Target, a DUF721 domain-containing protein from Burkholderiales: MGSPSPYAVPIDAALGSSEPLGRLAARLRESQARLDTVRPSLAPPLRELVRAGPLDDDGWALLVPHPAAAAKLRQQLPALVEALEAAGWPQRALRVRIVAGG

Starting nanobody, numbered sequentially along its chain: QVQLQESGGGLVQAGGSLRLSCAASGRTDNINVMAWFRQTPGKEREFVAAITMADGYTLYADSVKGRLTISRGNAKNTVSLQMNVLKPDDTAVYYCAAVTVTPRSDYLYWGQGTQVTVSS

This is the structural model for those sequences.
């Protein structure tokens, strides 16, 4: 039932594994998987506000829509680090970024 | 489910500038990245630039860095490509692309393309 549109293609089929866009997409997928891992540990108001952001060798960004959410998320970072470690994710420095949503 | 419409292509003299735009419609709420590719006849599509829609991180092919700039447009799910100091080698069909990321896989949607021709 959930077939992609006729103009959608799997990115691996459309691009080689070394393509810069394919590499970016893989990082974003890992970023989302990390967020899914920690979402149950977030306070309920944050669960729907936090979005997965950039992941690279230097760190992992978590995106929030405004300063109040950022302050609350920063208070919870130690718990998120524990959840990521318990799930076996490699260490990355957690960063909180405020990004105005659309 | 995602449709992409490019605009802004045309004929320009070498050294000139051109601004391409791309707007996404349909199911756009999960577009994670928008990008530009280009293609000349007989060659594979070449990555040009990408931008993450949530936070504006940009990525460029080495061949265009410094001359071409991708940015998010004023309208939601719109991107543009500012092309400066154009060279005949920049002549190509430019394709907008959108990436959606799902738990199972990442999908790439293509636009129809817009021709850019740089004359000597």
């Amino acid at each position: 039932m959930g077939s992609p549109s006729p103009y959608a293609v799997p990115i691996d089929a459309a691009l080689g594994s070394s393509e810069p866009l394919g590499r970016l997409a893989a990082r974003l997928r890992e970023s989302q998987a990390r967020l899914d891992t920690v979402r149950p540990s977030l306070a309920p108001p944050l669960r729907e506000l936090v979005r997965a952001g950039p992941l690279d060798d230097d760190g992992w960004a978590l995106l929030v829509p405004h300063p109040a959410a950022a302050a609350k998320l920063r208070q919870q970072l130690p718990a998120l680090v524990e959840a990521l470690e318990a799930a076996g994710w490699p260490q990355r420095a957690l960063r909180v970024r405020i990004v105005a949503g659309g | 489910q995602v449709q992409l419409q490019e605009s802004g292509g045309g004929l320009v003299q070498a050294g000139g500038s051109l601004r391409l735009s791309c707007a996404a419609s349909g199911r756009t709420d999960n577009i994670n990245v928008m990008a530009w590719f280009r293609q000349t006849p007989g060659k594979e599509r070449e990555f040009v630039a990408a931008i993450t829609m949530a936070d504006g991180y940009t990525l460029y092919a080495d061949s265009v860095k410094g001359r071409l700039t991708i940015s998010r447009g004023n309208a939601k799910n719109t991107v543009s490509l500012q092309m400066n100091v154009l060279k005949p080698d920049d002549t190509a069909v430019y394709y907008c692309a959108a990436v959606t990321v799902t738990p199972r896989s990442d999908y790439l949607y293509w636009g129809q393309g817009t021709q850019v021709t740089v004359s000597s």

The site centers on a helical, largely hydrophobic stretch of the target that includes Ile11, Leu15, Pro20, Leu21, Leu24 and Leu28, with Arg29 supplying a positive charge. Beside it are strand residues Arg51 to Pro54, Leu63 and Val99. The starting nanobody covers the helical leucines with framework and CDR side chains, reaches the strands with CDR2, and runs CDR3 alongside target residues Ala8 to Ile11. All structures and binding effects here are computed estimates, and only experiments could confirm them. Each variant is compared with the parent sequence, the best design up to that point.

The first variant combines S105G and Y107D in CDR3, and its predicted affinity is higher. Ser105 only grazes target Arg29, whereas Gly105 accepts a backbone hydrogen bond from it, as does binder Thr102. Asp107 keeps the old tyrosine's contact with target Ala8 but gives up Pro10. Glycine may let the loop turn its backbone toward the arginine, though the two changes cannot be separated. Both enter the parent sequence.

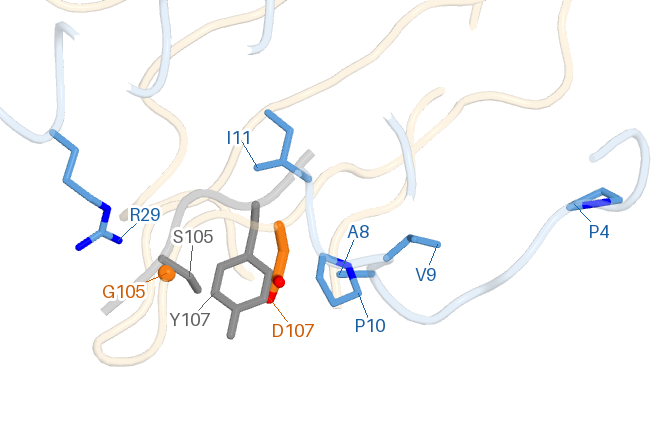
Y107D and S105G near target Ala8, Pro10 and Arg29, with old side chains gray, new ones orange and target residues blue. Here and below, any dashes link polar atoms that lie close in one sampled model; the description keeps to bonds found in a majority of the models.

V99P with L108V is predicted to impair binding severely, and the variant has no reliable docked position. In the parent sequence, binder Val99 touches target Ile11 and Leu21, while Leu108 meets Ile11, Ala14 and Leu15 and forms a backbone hydrogen bond with Val9. Proline could distort the base of CDR3, and valine may be too short at 108. Neither is kept.

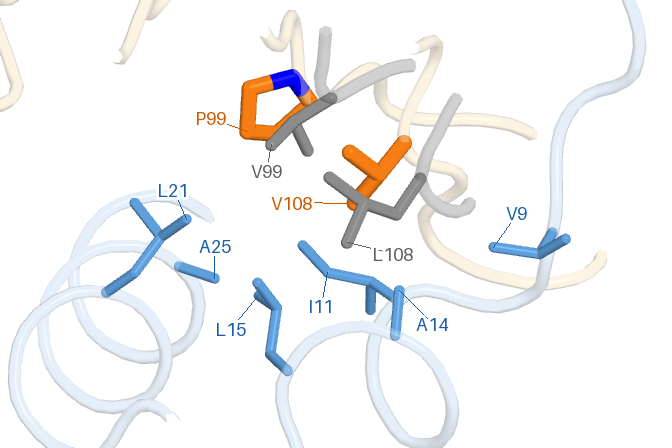
L108V and V99P beside target Ile11, Ala14, Leu15 and Leu21.

V33I and D55P together leave predicted affinity about the same. In CDR1, the longer Ile33 adds target Ala25 and Leu28 to the valine's contacts with Leu21 and Leu24. In CDR2, Pro55 touches target Leu63, as the aspartate does, and also Val99. The extra nonpolar contact brings no net benefit, and the parent sequence stands.

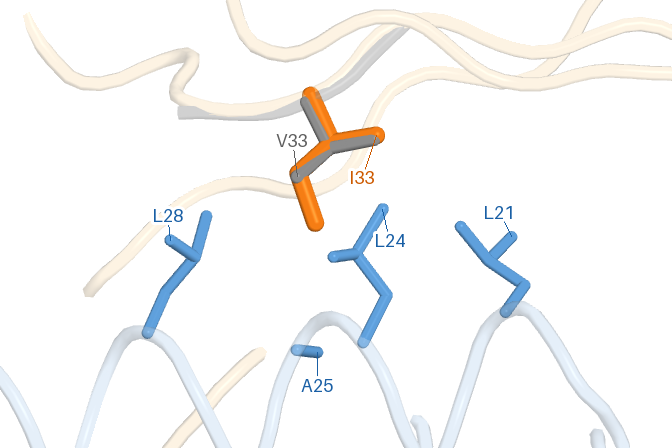
V33I against target Leu21, Leu24, Ala25 and Leu28.

A variant carrying D55L, T102Y, D106F and D107Y underperforms in silico. The new side chains find plenty to touch: Leu55 adds target Pro54 and Val99, and both tyrosines reach the target's N-terminal segment. However, Phe106 replaces the salt bridge to target Arg29 with nonpolar contact, the hydrogen bond from 102 to that arginine disappears, and binder Val33 and Ala35 leave target Leu21. These losses may outweigh the gains, and the set is dropped.

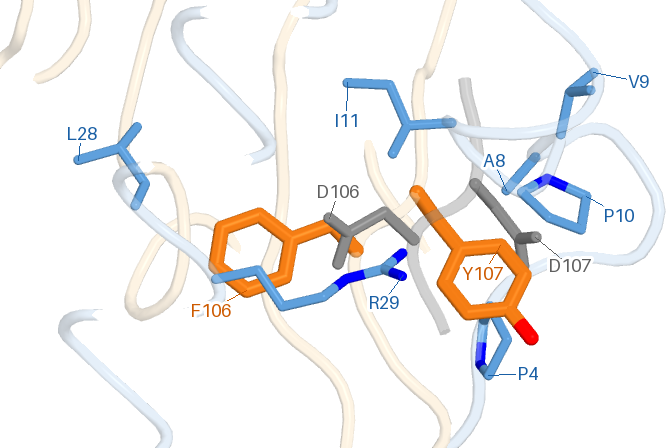
D106F and D107Y near target Pro4, Ala8 to Ile11, Leu28 and Arg29.

With D55Q and Y109Q, the nanobody is less likely to bind, by the model. Gln55 gains a hydrogen bond to the backbone of target Ala52, and Gln109 still touches target Tyr7 and Ala8. Elsewhere, Thr102 loses its bond to target Arg29, and Tyr57 moves from target Leu24 to Pro54. A glutamine may cover Tyr7 and Ala8 less well than an aromatic ring, but either change could be responsible. Both are discarded.

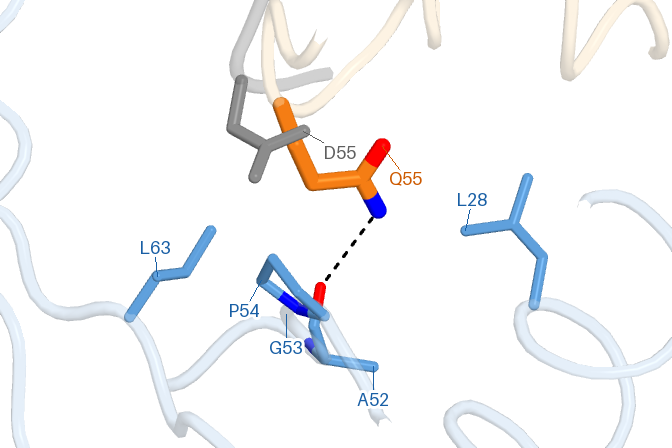
D55Q beside target Ala52, Pro54 and Leu63.

Y57D plus D106S performs on a par with the parent sequence in silico. Asp57 gives up the tyrosine's contact with target Leu24. Ser106 keeps the backbone hydrogen bond to target Ile11 but loses the salt bridge to Arg29, while binder Val101 settles against target Leu28 and Arg29. The salt bridge therefore seems dispensable in this setting, perhaps because Val101 compensates. The pair is not adopted.

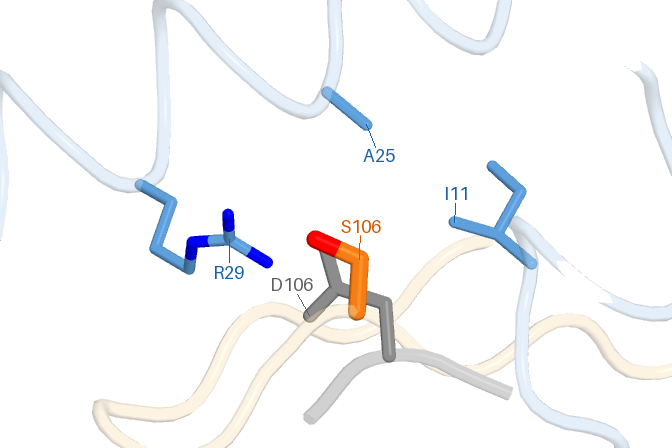
D106S near target Ile11, Ala25 and Arg29.

The combination V33T, Y57R, L108S and Y109V is predicted to diminish binding sharply, and no dependable complex emerges. Val33 and Leu108 normally meet the target's hydrophobic helical surface, and both become polar. Tyr57, next to target Leu24, becomes charged, and 109 loses its ring. Burying polar groups against leucines is costly, which plausibly explains why this set falls short of the parent sequence.

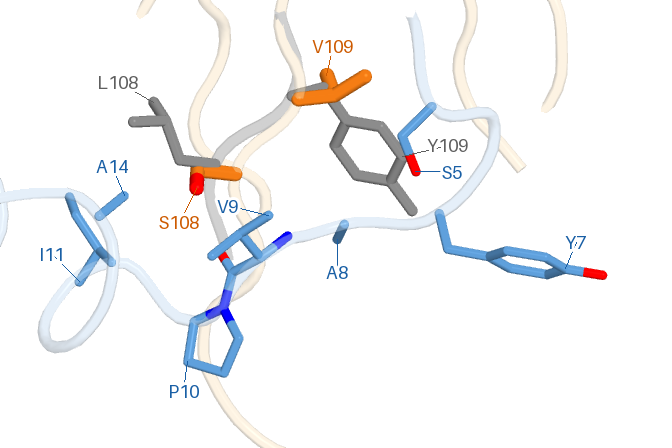
L108S and Y109V, with the variant laid onto the earlier design's pose, near target Tyr7 to Ile11 and Ala14.

Predicted affinity is lower for D106N with Y109I. Asn106 still touches target Ile11 but has neither the backbone hydrogen bond to it nor the salt bridge to Arg29. Ile109 holds no lasting contact where tyrosine meets target Tyr7 and Ala8. Contacts with target Pro20 and Leu21 also thin out. Since serine is tolerated at 106, the lost charge alone is an unlikely explanation. The parent sequence is unchanged.

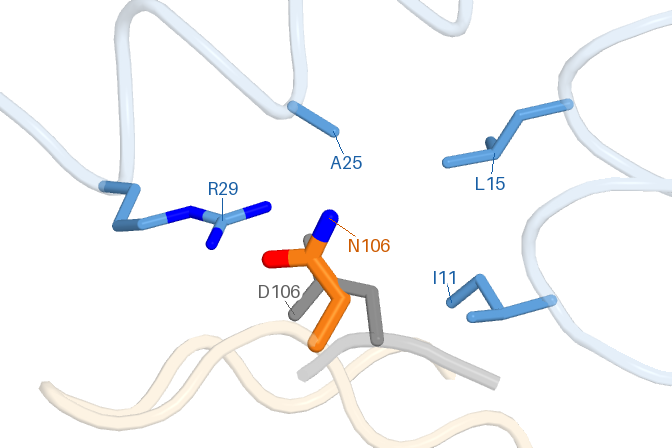
D106N among target Ile11, Leu15, Ala25 and Arg29.

L59F and Y109E make the nanobody far less likely to bind, by the model, which cannot place it with confidence. Leu59 in CDR2 ordinarily rests against target Pro20, where a rigid ring may fit poorly. Glutamate at 109 would present a charge to target Tyr7 and Ala8, with no complementary charge on either. Neither change is retained.

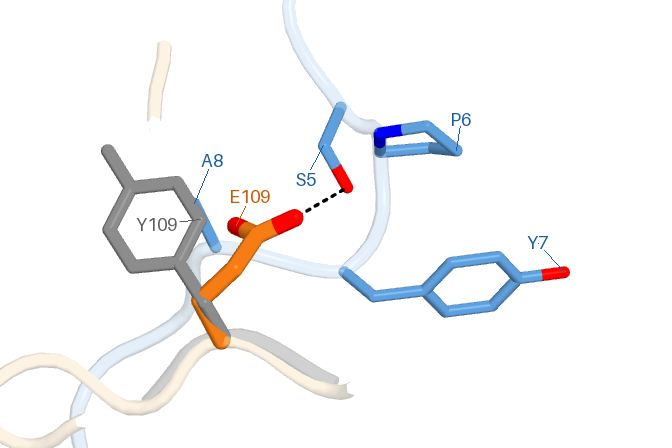
Y109E near target Ser5, Pro6, Tyr7 and Ala8.

L59A paired with Y109H underperforms by a wide margin in silico. Ala59 no longer reaches target Pro20 and only brushes Leu24, and His109 fails to hold the tyrosine's contacts. Binder Val33 also leaves target Leu21, and Leu108 leaves target Ala14. Smaller side chains at two separate edges appear to loosen the interface between them, and the variant is set aside.

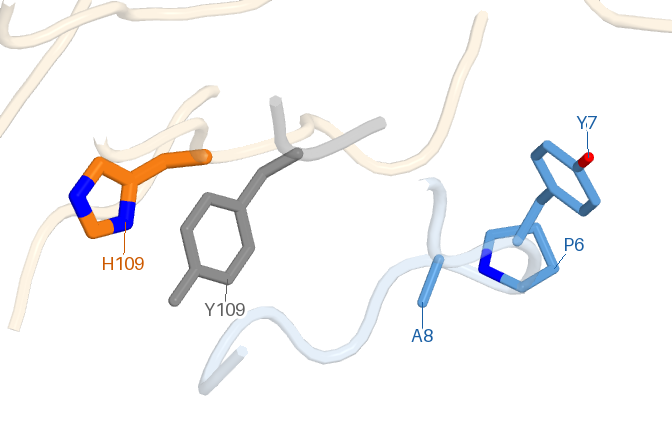
Y109H beside target Pro6, Tyr7 and Ala8.

V33I with D55F is predicted to boost binding. Ile33 again spans target Leu21, Leu24, Ala25 and Leu28. Where Asp55 touches only target Leu63, Phe55 also reaches Leu28, Gly53 and Pro54, linking helix and strands, although some other contacts with Pro20 and Leu21 lapse. This variant differs from the neutral V33I and D55P pair only at 55, so phenylalanine makes the difference, probably by filling a nonpolar hollow. Both changes join the parent sequence.

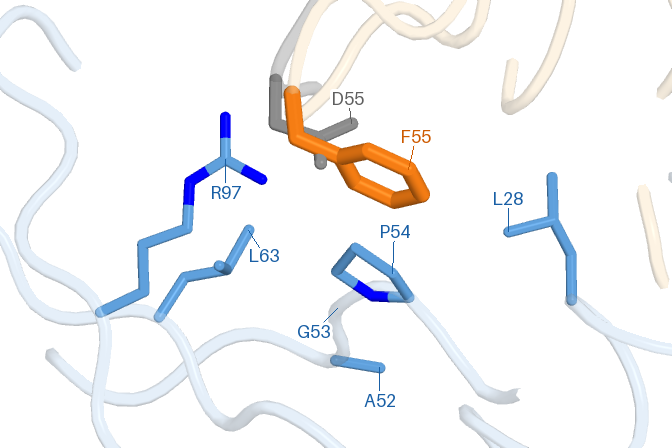
D55F among target Leu28, Gly53, Pro54 and Leu63.

For D106K with Y109F, predicted affinity is much lower, and no trustworthy binding mode is found. Lysine puts a positive charge where Asp106 pairs with target Arg29, so repulsion is a likely cause. Phe109 removes only the hydroxyl of the tyrosine beside target Tyr7 and Ala8, but its share of the loss is unknown. Both are rejected.

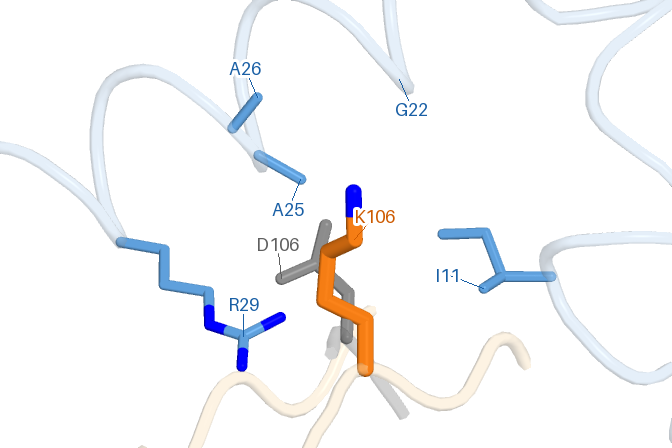
D106K near target Ile11, Ala25 and Arg29.

A variant with D29S, T52V, A54L and L108F outperforms the parent sequence in silico. Binder position 29 has no stable target contact before or after. Val52 keeps the threonine's contacts with target Leu24 and Leu28 while shedding a hydroxyl, and Leu54 rests against target Arg51 and Leu63, which alanine only skims. Phe108 extends from target Leu15 to Ala14 and Leu21. The backbone hydrogen bonds from 108 and 106 to target Val9 and Ile11 are lost, suggesting that better hydrophobic fit can make up for them. No single change can be credited, and all four are carried forward.

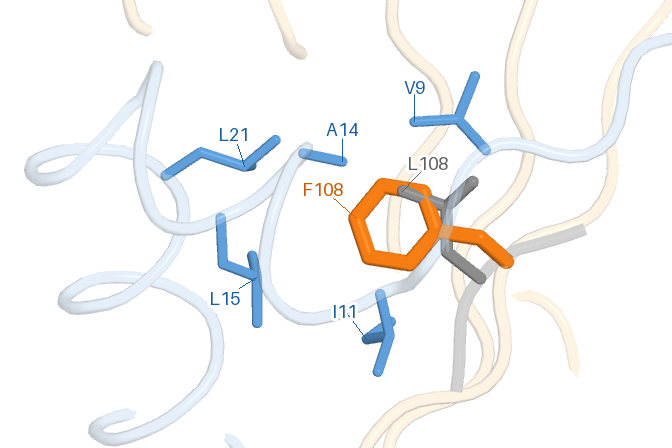
L108F beside target Ala14, Leu15 and Leu21.

I33V and F55G are predicted to impair binding greatly, and the nanobody shifts on the target. Of the isoleucine's helical contacts, Val33 keeps only target Leu24. Gly55 makes a backbone hydrogen bond to target Arg97 but vacates the space between Leu28, Pro54 and Leu63. That bond seems a poor substitute for the lost nonpolar bulk, so the parent sequence stays.

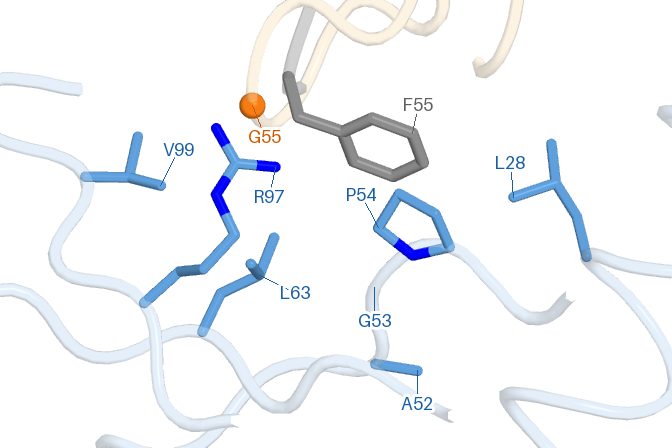
F55G near target Leu28, Pro54, Leu63 and Arg97.

With F55T, T102L, P103K and F108E, binding is far less likely, by the model, and the nanobody again sits differently. Thr55 only grazes target Pro54 and Leu63, Leu102 loses the hydrogen bond to target Arg29, and Lys103 finds no lasting partner. Glu108 forms hydrogen bonds to the target backbone at Val9, Ala14 and Leu15 but no longer reaches Leu21. Replacing both phenylalanines with polar residues is the likeliest cause, and none of the changes is kept.

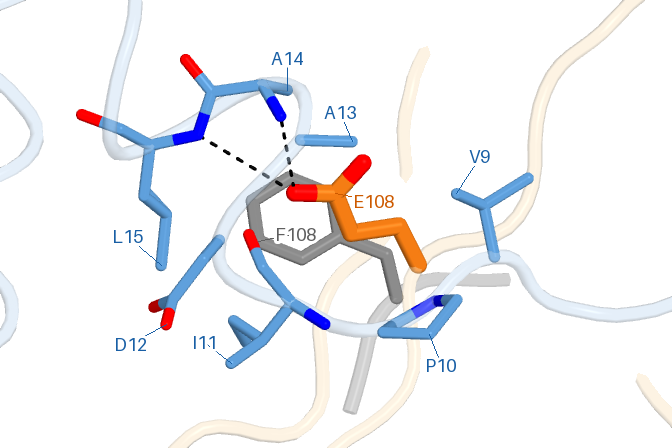
F108E along target residues Val9 to Leu15.

The set N32A, I33L, Y57R and D106G is predicted to diminish binding. Position 32 stays at the fringe of target Leu28. Leu33, though the same size as isoleucine, misses target Ala25 and Leu28, which suggests that shape matters here. Arg57 leaves target Leu24, Gly106 gives up the salt bridge to target Arg29, and Thr102 loses its bond to the same residue. The losses are too scattered to assign, and the variant is discarded.

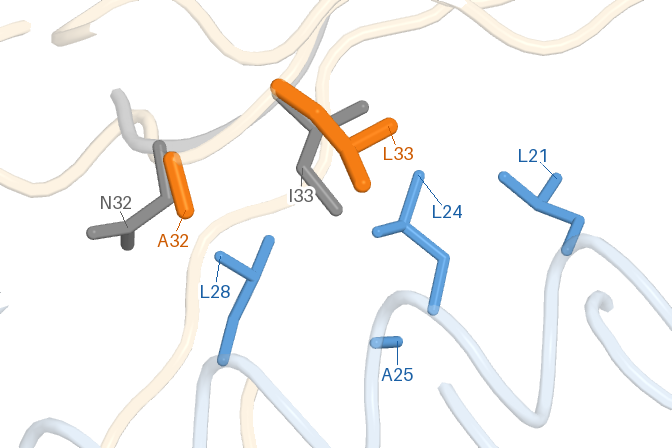
I33L and N32A beside target Leu21, Leu24, Ala25 and Leu28.

A50V, F55S, P103S and D106P together underperform badly in silico, giving no credible docked arrangement. Ser55 cannot fill the space the phenylalanine occupies, and Pro106 removes the charge facing target Arg29 while constraining CDR3. Binder Ala50 and Pro103 make only glancing contact with target Leu21 and Arg29, respectively, so their roles are harder to judge. The parent sequence carries on.

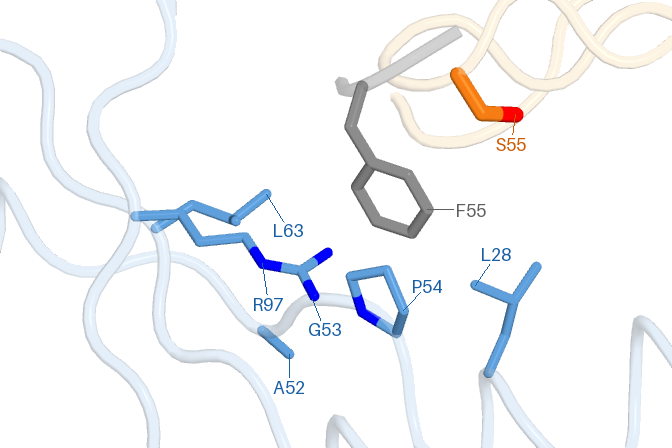
F55S near target Leu28, Gly53, Pro54 and Leu63.

Predicted affinity is far lower with I33M and L59N. Met33 touches the same target residues as isoleucine. Asn59 keeps target Pro20 and Leu24 and adds a hydrogen bond to the Pro20 backbone, while binder Phe55 loses target Leu63. These contacts do not explain so large a drop. Methionine's flexibility or the cost of burying an amide may contribute, and neither change is adopted.

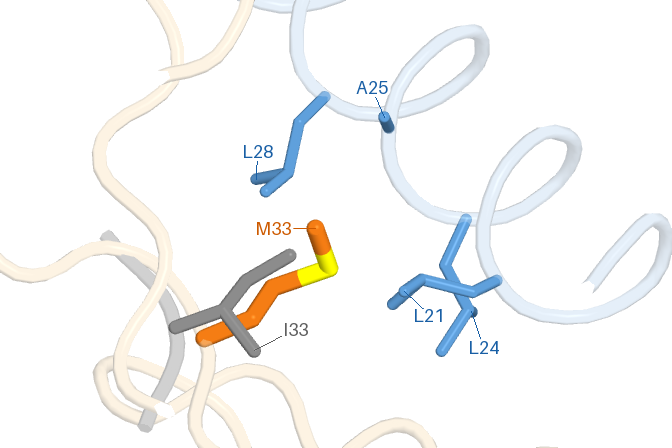
I33M against target Leu21, Leu24, Ala25 and Leu28.

Y57I with T102E is predicted to impair binding. Ile57 touches target Pro54 instead of Leu24, and binder Leu59 loses Leu24 as well. Glu102 keeps the backbone hydrogen bond to target Arg29 without gaining a salt bridge. Reduced coverage of Leu24 may contribute, although Asp57 gives up that contact in an earlier variant at no net cost. The pair is dropped.

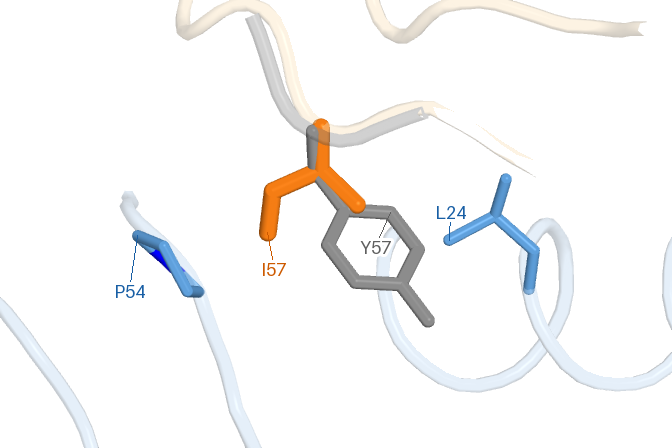
Y57I near target Leu24 and Pro54.

The best design overall is the parent sequence carrying D29S, V33I, T52V, A54L, D55F, S105G, Y107D and L108F. Its predicted affinity is far higher than that of the starting nanobody, and the modelled interface is moderately confident.

Final sequence: QVQLQESGGGLVQAGGSLRLSCAASGRTSNINIMAWFRQTPGKEREFVAAIVMLFGYTLYADSVKGRLTISRGNAKNTVSLQMNVLKPDDTAVYYCAAVTVTPRGDDFYWGQGTQVTVSS

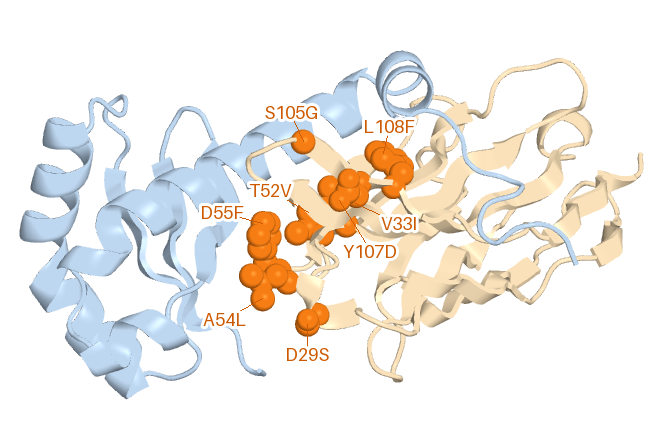
The whole final complex, with the target pale blue, the binder pale orange and side chains that differ from the start as orange spheres.

For this target, the predictions favor continuous nonpolar coverage from the helical leucines to the neighboring strands. The clearest preference is phenylalanine at binder position 55, between target Leu28, Gly53, Pro54 and Leu63. Around it, the best design uses isoleucine at 33 across target Leu21 to Leu28, valine at 52 and 101 beside target Leu28, leucine at 54 against target Arg51 and Leu63, and leucine at 59 over target Pro20 and Leu24. A large hydrophobic residue suits 108, where phenylalanine meets target Ala14, Leu15 and Leu21, and framework Phe37 and Phe47 complete the cover of Leu21.

At target Arg29, the predictions favor a CDR3 backbone able to accept a hydrogen bond, with aspartate at 106 or, in one setting, serine. They argue against lysine at 106, proline at 99 or 106, and small or polar residues in place of the phenylalanines at 55 and 108, even when these add hydrogen bonds. Every variant that replaces Leu59 or Tyr109 is predicted to bind less well, so both are best left in place, although Tyr109 has no steady target contact in the final model. Because changes always come in groups, most of these preferences are inferences from recurring patterns.